# Mutating a nanobody against a Crp/Fnr family regulator

The surface covered by this nanobody lay near the N-terminus of a bacterial Crp/Fnr family transcriptional regulator, along an exposed β-strand and its neighbouring strands and loops.

Target: MADSLETFDVQQFLSKAGVGKTIASFSKGSPIYAQGDTCDAVYYVQDGTIKLTVVSESGKQATIALLNPGDFAGEECMSTLQPFRSASATALTDCVLLRLTKIEMKRVVDAEVAMSGLFIAHLLARTNRIQADLIDQLFNSSEKRLARTLLLLANFGKEGVTETLVPDISQETLAAMIGCTRSRVNFFLNRFRKLGFIDYDERIRVNKSLLQVILHD

Starting nanobody: QVQLQESGGGLVQAGGSLRLSCAASGRTDSIVAMGWFRQAPGKEREFVAAVFRPNGSTYYADSVKGRFTISRDNAKNTVFLQMNSLKPEDTAVYYCAGNTTGEFSTDGKGIDYWGKGTQVTVSS

Folding the sequences together gives this model.
């Protein structure tokens, strides 16, 4: 935890660096930029909350981030490989933003160690959140379904039943039962074994701790 | 066309208070952002504060935070700057500024309308 980040005054820092900046106000619900727009600037959130959304080729929409005071928006614009906004940004509340051009932002990051440090901390926080969201998207419902299926097959929790062994069925059959790939089933089983939720000999023995997977959310 | 007229400047002792007013006339319904800049002798003009319509959001230069308050009376098309705990360093000509967009550059470039300025002098 960086206890100095909230004492660092970005406004004063940018003023001392001689970087021209634009103050932009957006009312709640207003678009800030759209997915697919050419990008020419990075925003720093001074006040309010920004919502980032994406739309897939099939028209499905997802919220991928909420950005609060101290966060940057549109920072992917700093990549030499991405000339377009990867998401739409909308003001979730009334917002006051500081807008820096791509050129101005690059100059400050290259020349000012404190700004580089702040920007890196922001990127690491975003990366960690994205990784957590990706893990949830890839594994959550399939993982829960597999755990529930294993518990059911082992007759776990039934009165008068002491057996905790899953019948001898293939990973292909388990995959078909829960609606995912065999590769996914293998991944989850190995993970459950490493965590101590199951023991894997010739047959799967289900431990009580496997309930943690189902009861979590 | 929009005209901006400042008033309320004057001489005050350090620690005192002044309230500046900026009356907008003409096609004032097009003004989304209004604010104040100041210029001390021999120095560059610097941003002081801005207020934005319709949400009333404000933004202040670091040097005046906590001492100055900007407000807007939409019915009278007037912006106020309440200046408390004044210091000799606050001595400057204060200019009202207005923009037709929701943006306000702190270097003063791209500002659509300027007032003529009002002198504030803070003596020790």
């Amino acid at each position: 935890m960086a206890d100095s980040l909230e004492t660092f005054d970005v406004q004063q820092f940018l003023s001392k660096a001689g970087v021209g900046k634009t103050i932009a106000s957006f009312s709640k619900g207003s678009p800030i930029y759209a997915q697919g727009d050419t990008c020419d600037a990075v925003y720093y959130v001074q006040d309010g909350t920004i919502k980032l959304t994406v739309v897939s080729e099939s028209g499905k929409q997802a919220t991928i981030a909420l950005l609060n005071p101290g966060d940057f928006a549109g920072e992917e614009c700093m990549s030499t490989l991405q000339p377009f906004r990867s998401a739409s940004a909308t003001a979730l509340t009334d917002c006051v933003l500081l807008r820096l051009t791509k050129i101005e932002m690059k100059r400050v990051v290259d020349a000012e160690v404190a700004m580089s440090g702040l920007f890196i901390a922001h990127l690491l926080a975003r990366t960690n959140r994205i990784q957590a969201d990706l893990i949830d998207q890839l594994f959550n419902s399939s993982e829960k379904r597999l755990a529930r299926t294993l518990l059911l097959l082992a007759n776990f929790g039934k009165e008068g039943v002491t057996e905790t062994l899953v019948p001898d069925i293939s990973q292909e059959t388990l995959a078909a039962m829960i609606g995912c790939t065999r590769s996914r089933v293998n991944f989850f089983l190995n993970r459950f074994r490493k965590l101590g939720f199951i023991d894997y000999d010739e047959r799967i023995r289900v431990n009580k701790s496997l309930l943690q997977v189902i009861l979590h959310d | 066309q929009v005209q901006l007229q400042e008033s309320g400047g004057g001489l005050v002792q350090a620690g005192g208070s002044l309230r500046l007013s900026c009356a907008a006339s003409g096609r004032t319904d097009s003004i989304v952002a209004m604010g104040w800049f100041r210029q001390a002798p021999g120095k560059e003009r610097e941003f002081v504060a801005a207020v934005f319509r319709p949400n009333g959001s404000t933004y202040y230069a670091d040097s005046v935070k906590g001492r100055f308050t900007i407000s807007r009376d939409n019915a009278k098309n007037t912006v106020f700057l309440q200046m408390n705990s004044l210091k000799p360093e606050d001595t400057a000509v204060y200019y009202c500024a207005g923009n037709t967009t929701g943006e306000f550059s702190t270097d003063g470039k791209g500002i659509d309308y300027w007032g003529k300025g009002t002198q504030v002098t803070v003596s020790s």

CDR3 paired its backbone with the target's Lys21 to Ser25 stretch, while CDR2 and framework Phe47 lay against the target's Ile23. Numbering is sequential along each chain, not an antibody scheme. Mutated residues are the nanobody's, and their contact partners are the target's unless stated otherwise.

All structures and outcomes here were predicted, with no experimental check. Each mutant was built on and compared with the baseline, the best design up to that point.

## 1. Tyr59Arg

Tyr59 in CDR2 rested against Ile23, Gln46 and Leu98. With arginine, the modelled interface deteriorated sharply, and no reliable pose emerged. A flexible, charged side chain probably suited this largely hydrophobic patch poorly.

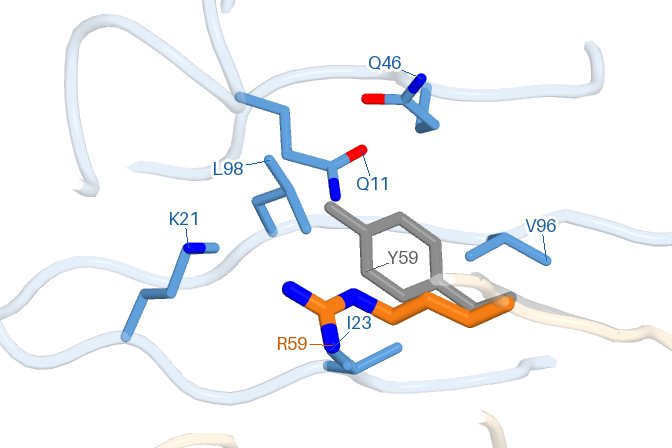
Tyr59Arg overlaid on the baseline pose near target Ile23, Gln46 and Leu98, with the old side chain gray, the new one orange and target residues blue. Here and below, any dashes link polar atoms that lie close in one sampled model; only those that persist from model to model count as bonds in the text.

## 2. Asn55Pro

Asn55 in CDR2 hydrogen-bonded to Ser25 and touched Asp94. The modelled interface deteriorated. Proline kept the Asp94 contact without the hydrogen bond, and nanobody framework residue Asp62 reached Gln12. Proline's rigid backbone may have constrained the loop awkwardly.

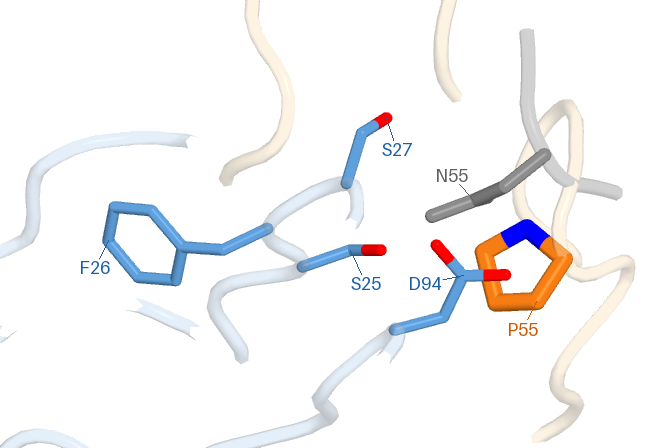
Asn55Pro beside target Ser25 and Asp94.

## 3. Phe52His and Tyr59Met

Phe52 in CDR2 covered Ile23 and Ser25, and Tyr59 shared Ile23 with it. Replacing both made the modelled interface deteriorate badly, leaving the pose uncertain. Poorer hydrophobic cover of Ile23 was plausible, but neither mutation could be singled out.

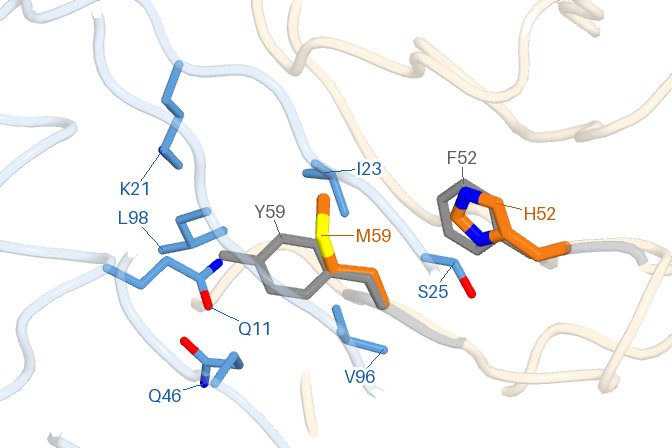
Phe52His and Tyr59Met overlaid on the baseline pose near target Ile23, Ser25 and Leu98.

## 4. Phe52Leu and Asn55Thr

Both original residues contacted Ser25, with Phe52 also on Ile23 and Asn55 on Asp94. A large deterioration of the modelled interface followed, with no dependable placement. Leucine may have been a poor substitute for a flat ring, though this mutant alone could not separate the two effects.

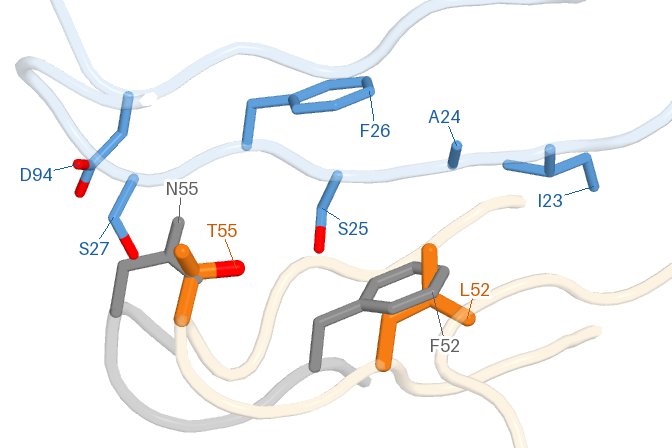
Phe52Leu and Asn55Thr near target Ile23, Ser25 and Asp94.

## 5. Phe104Tyr

Phe104 in CDR3 formed a backbone-to-backbone hydrogen bond with Ile23. The modelled interface was essentially unchanged, and the baseline stayed. Tyrosine kept that bond, as might be expected of a main-chain contact. Nanobody Asp62 touched Gln12, while Ser105 lost its hydrogen bond to Thr22.

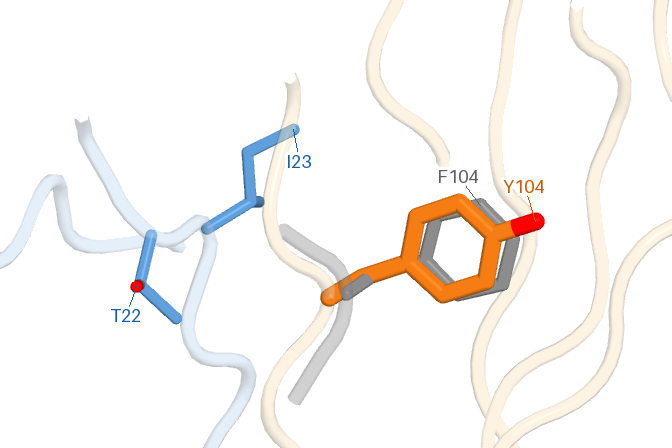
Phe104Tyr beside target Thr22 and Ile23.

## 6. Asn55Gln and Tyr59Asn

Asn55 met Ser25 and Asp94, while Tyr59 spanned Ile23, Gln46 and Leu98. Here the modelled interface deteriorated. Gln55 preserved its predecessor's contacts, and nanobody Asp62 again touched Gln12. Asn59 touched Ile23 and hydrogen-bonded to Gln46 but missed Leu98. That lost packing was a possible cause, although neither mutation was tested alone.

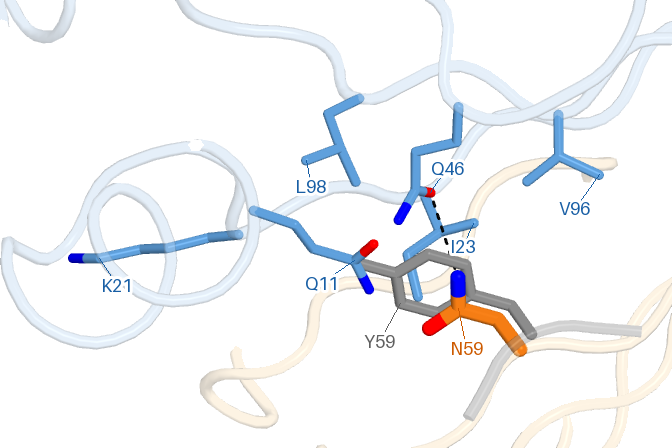
Tyr59Asn near target Ile23, Gln46 and Leu98.

## 7. Phe104Ile

Phe104 engaged Ile23 through its backbone. Isoleucine improved the modelled interface, and this mutant became the baseline. The backbone bond persisted, and nanobody Asp62 gained a hydrogen bond to Gln12. The local contacts did not explain the gain, but β-branched residues favor extended conformations, which may have helped strand pairing.

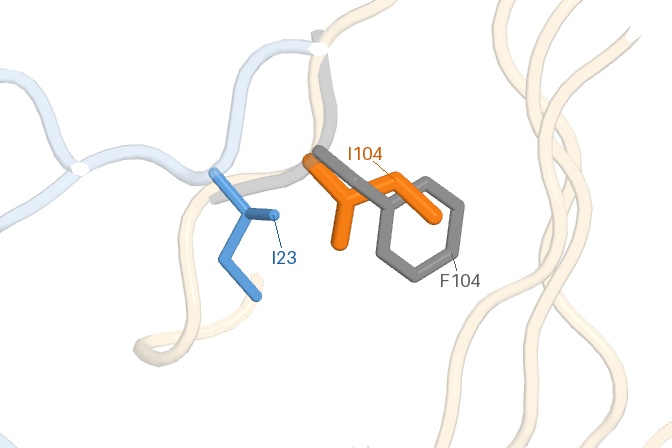
Phe104Ile beside target Ile23.

## 8. Ile104Tyr and Thr106Asp

Ile104 paired with the Ile23 backbone, and Thr106 in CDR3 lay against Lys21 and Ile23. The modelled interface deteriorated severely, and the pose became unreliable. Since this sequence differed from mutant 5 only by Asp106, the aspartate accounted for most of the drop. Its charge probably sat badly beside Ile23.

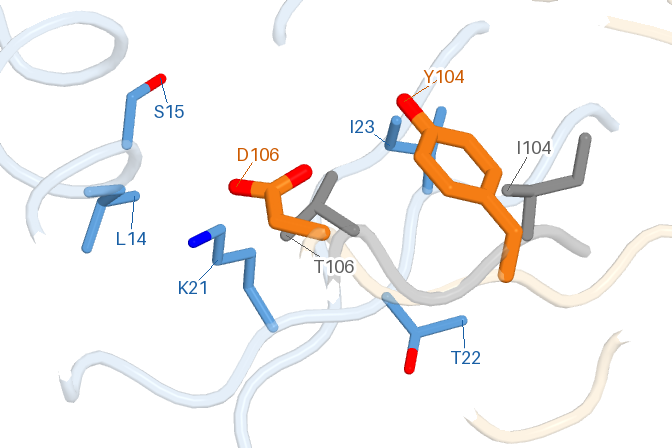
Ile104Tyr and Thr106Asp overlaid on the baseline pose near target Lys21, Thr22 and Ile23.

## 9. Tyr59Glu and Thr106Ala

In this baseline Tyr59 touched Ile23, Gln46, Val96 and Leu98, and Thr106 touched Lys21 and Ile23. Together the mutations caused a steep deterioration of the modelled interface, with no trustworthy pose. Either a charge on the hydrophobic patch or the loss of threonine's packing could have been responsible.

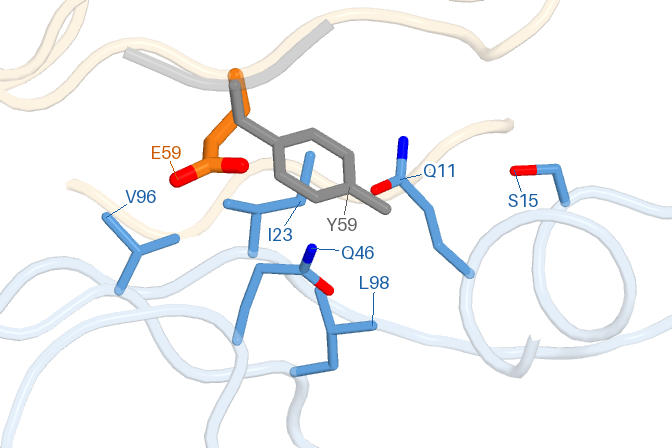
Tyr59Glu overlaid on the baseline pose near target Ile23, Val96 and Leu98.

## 10. Tyr59Lys

Lysine replaced the ring lying across Ile23, Gln46, Val96 and Leu98. The modelled interface deteriorated drastically, and the nanobody could not be placed with confidence. As with arginine, a long charged chain apparently could not stand in for a broad aromatic face.

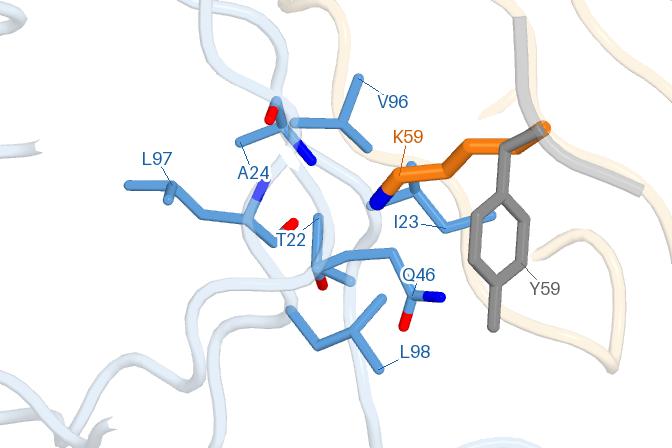
Tyr59Lys overlaid on the baseline pose near target Ile23, Gln46, Val96 and Leu98.

## 11. Glu103Asp and Ile104Trp

Glu103 in CDR3 touched Thr22 and Ala24 and formed a salt bridge with Arg99, while Ile104 paired with Ile23. This combination made the modelled interface deteriorate greatly, leaving no credible pose. Aspartate may have fallen short of Arg99, or tryptophan may have crowded the paired strands.

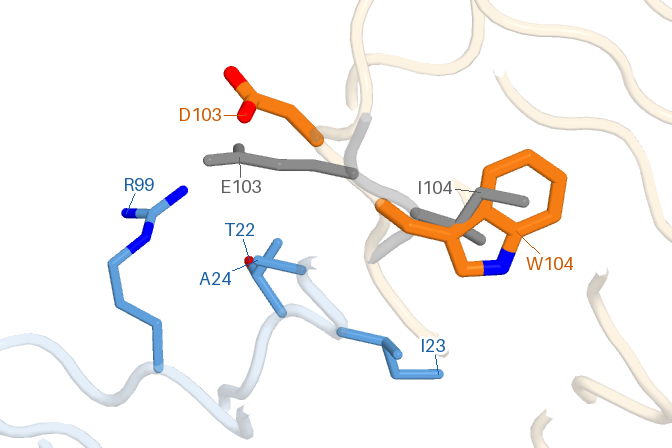
Glu103Asp and Ile104Trp overlaid on the baseline pose near target Ile23, Ala24 and Arg99.

## 12. Asn55Thr

Asn55 hydrogen-bonded to Ser25 and leaned on Asp94. With threonine, the modelled interface improved, and the mutation was carried forward. Thr55 kept the Asp94 contact but showed no bond to Ser25, so its own contacts did not explain the gain. In hindsight, Phe52Leu looked the likelier problem in mutant 4, although that baseline had differed.

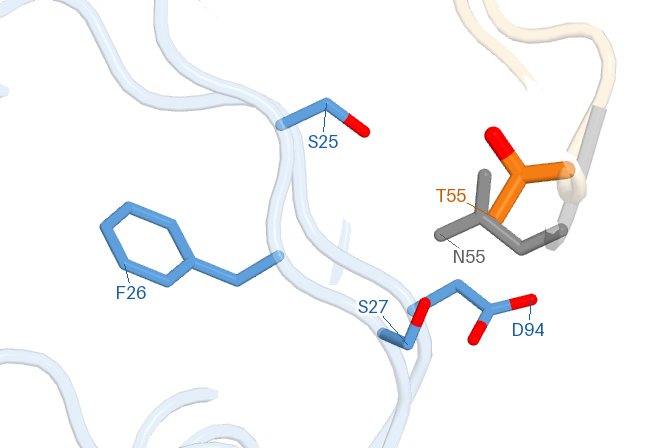
Asn55Thr beside target Ser25, Ser27 and Asp94.

## 13. Tyr59Ala

Tyr59 now hydrogen-bonded to Gln11 and Ser15 in a target helix, and touched Gln11, Lys21, Ile23, Gln46 and Leu98. Truncation brought a major deterioration of the modelled interface. Alanine reached only Ile23, and nanobody Thr106 lost a hydrogen bond to the Lys21 backbone, although Asp62 gained one to the Gln12 backbone. The ring's breadth therefore seemed important in itself.

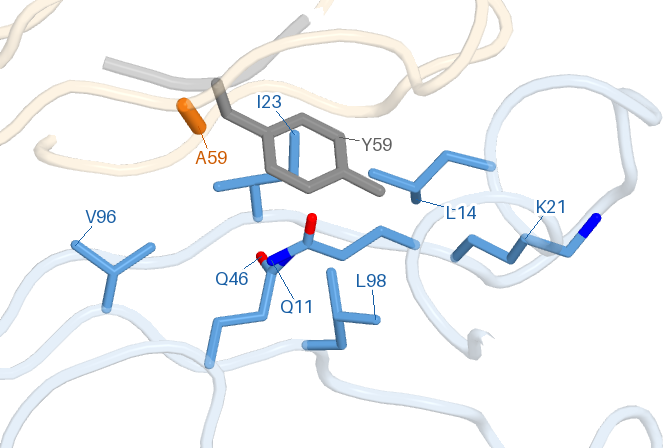
Tyr59Ala near target Gln11, Ile23, Gln46 and Leu98.

## 14. Ser105Asn

Ser105 in CDR3 hydrogen-bonded to Thr22. The modelled interface deteriorated with asparagine, which only grazed Lys21 and Thr22. The larger side chain probably fitted less well beside the paired backbones.

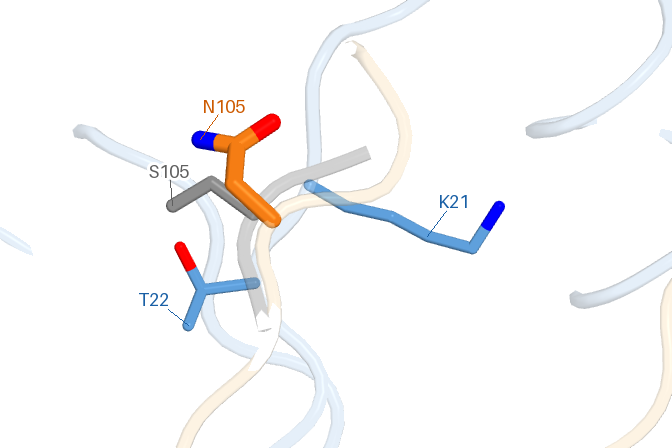
Ser105Asn beside target Lys21 and Thr22.

## 15. Gly102Ala and Asp107Leu

In CDR3, Gly102 shared a backbone hydrogen bond with Ser25, while Asp107 had no consistent target contact. The modelled interface improved, and both mutations entered the baseline. Ala102 kept the bond and added packing against Ser25, and Leu107 settled against Gly20. Nanobody Tyr59 stopped packing against Gln11, and Ser105 lost its bond to Thr22. Extra nonpolar contact at the ends of the strand may have helped, but the credit could not be divided.

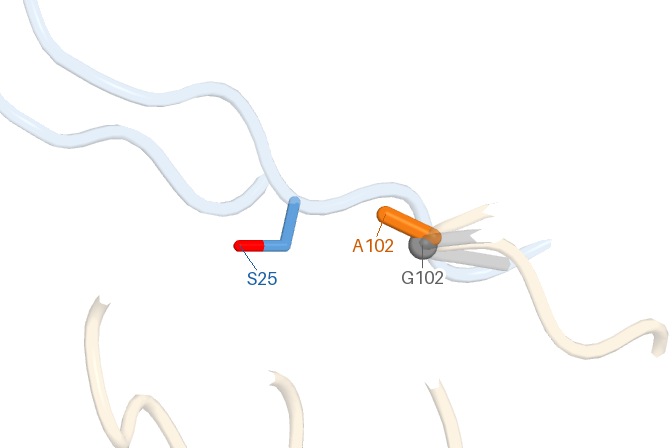
Gly102Ala beside target Ser25.

## 16. Ser105Ile

Ser105 now only brushed Lys21 and Thr22. With isoleucine, the modelled interface deteriorated markedly, and no reliable pose remained. Since serine's hydrogen bond was already gone, this result and the asparagine one suggested limited room at the position.

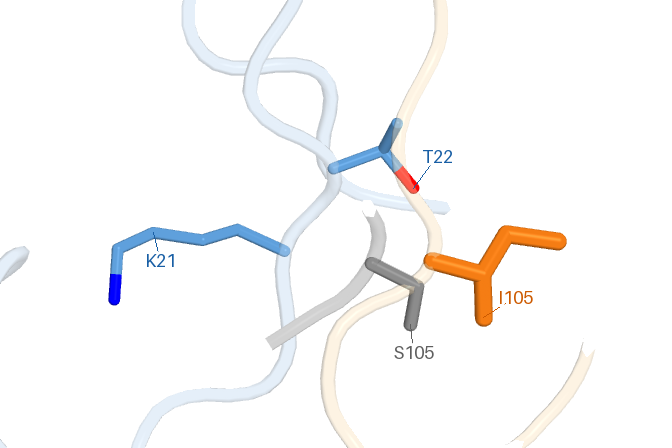
Ser105Ile overlaid on the baseline pose near target Lys21 and Thr22.

## The best design and what the target wants

Mutant 15 was best overall, carrying Asn55Thr, Gly102Ala, Phe104Ile and Asp107Leu. Its modelled interface was confidently predicted and greatly improved over the start.

Final nanobody: QVQLQESGGGLVQAGGSLRLSCAASGRTDSIVAMGWFRQAPGKEREFVAAVFRPTGSTYYADSVKGRFTISRDNAKNTVFLQMNSLKPEDTAVYYCAGNTTAEISTLGKGIDYWGKGTQVTVSS

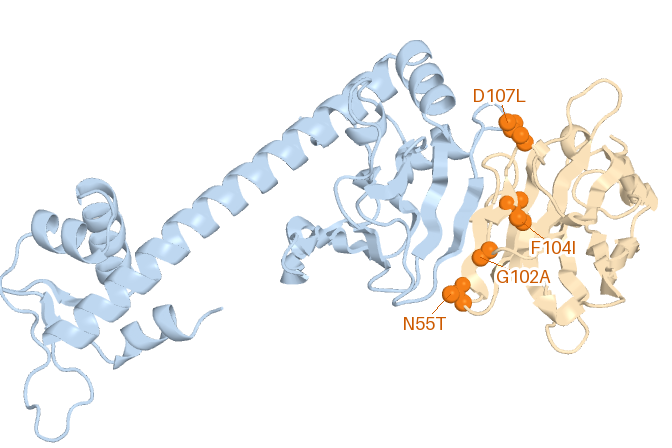
The final complex, with the target pale blue, the nanobody pale orange and the mutated side chains as orange spheres.

The predictions favored backbone pairing of nanobody positions 102, 104 and 106 with the target's Ser25, Ile23 and Lys21. Along that strand, they favored isoleucine over phenylalanine or tyrosine at 104, a small serine at 105 and threonine at 106. Ala102 and Leu107 were favored as a pair, and Glu103 kept its salt bridge to the target's Arg99.

The target's Ile23 was the hydrophobic centre, covered by nanobody Phe47, Phe52, Tyr59 and Thr106. Tyr59 had the clearest support, since every mutant replacing it deteriorated. Evidence for Phe52 and Glu103 came only from double mutants, and Phe47 was never varied. At the rim, the predictions favored Thr55, which in the final model hydrogen-bonded to the target's Ser25 and touched Ser27 and Asp94.

The changes to avoid, as predicted, were charged or small residues at nanobody position 59, proline at 55, extra bulk at 105 and aspartate at 106.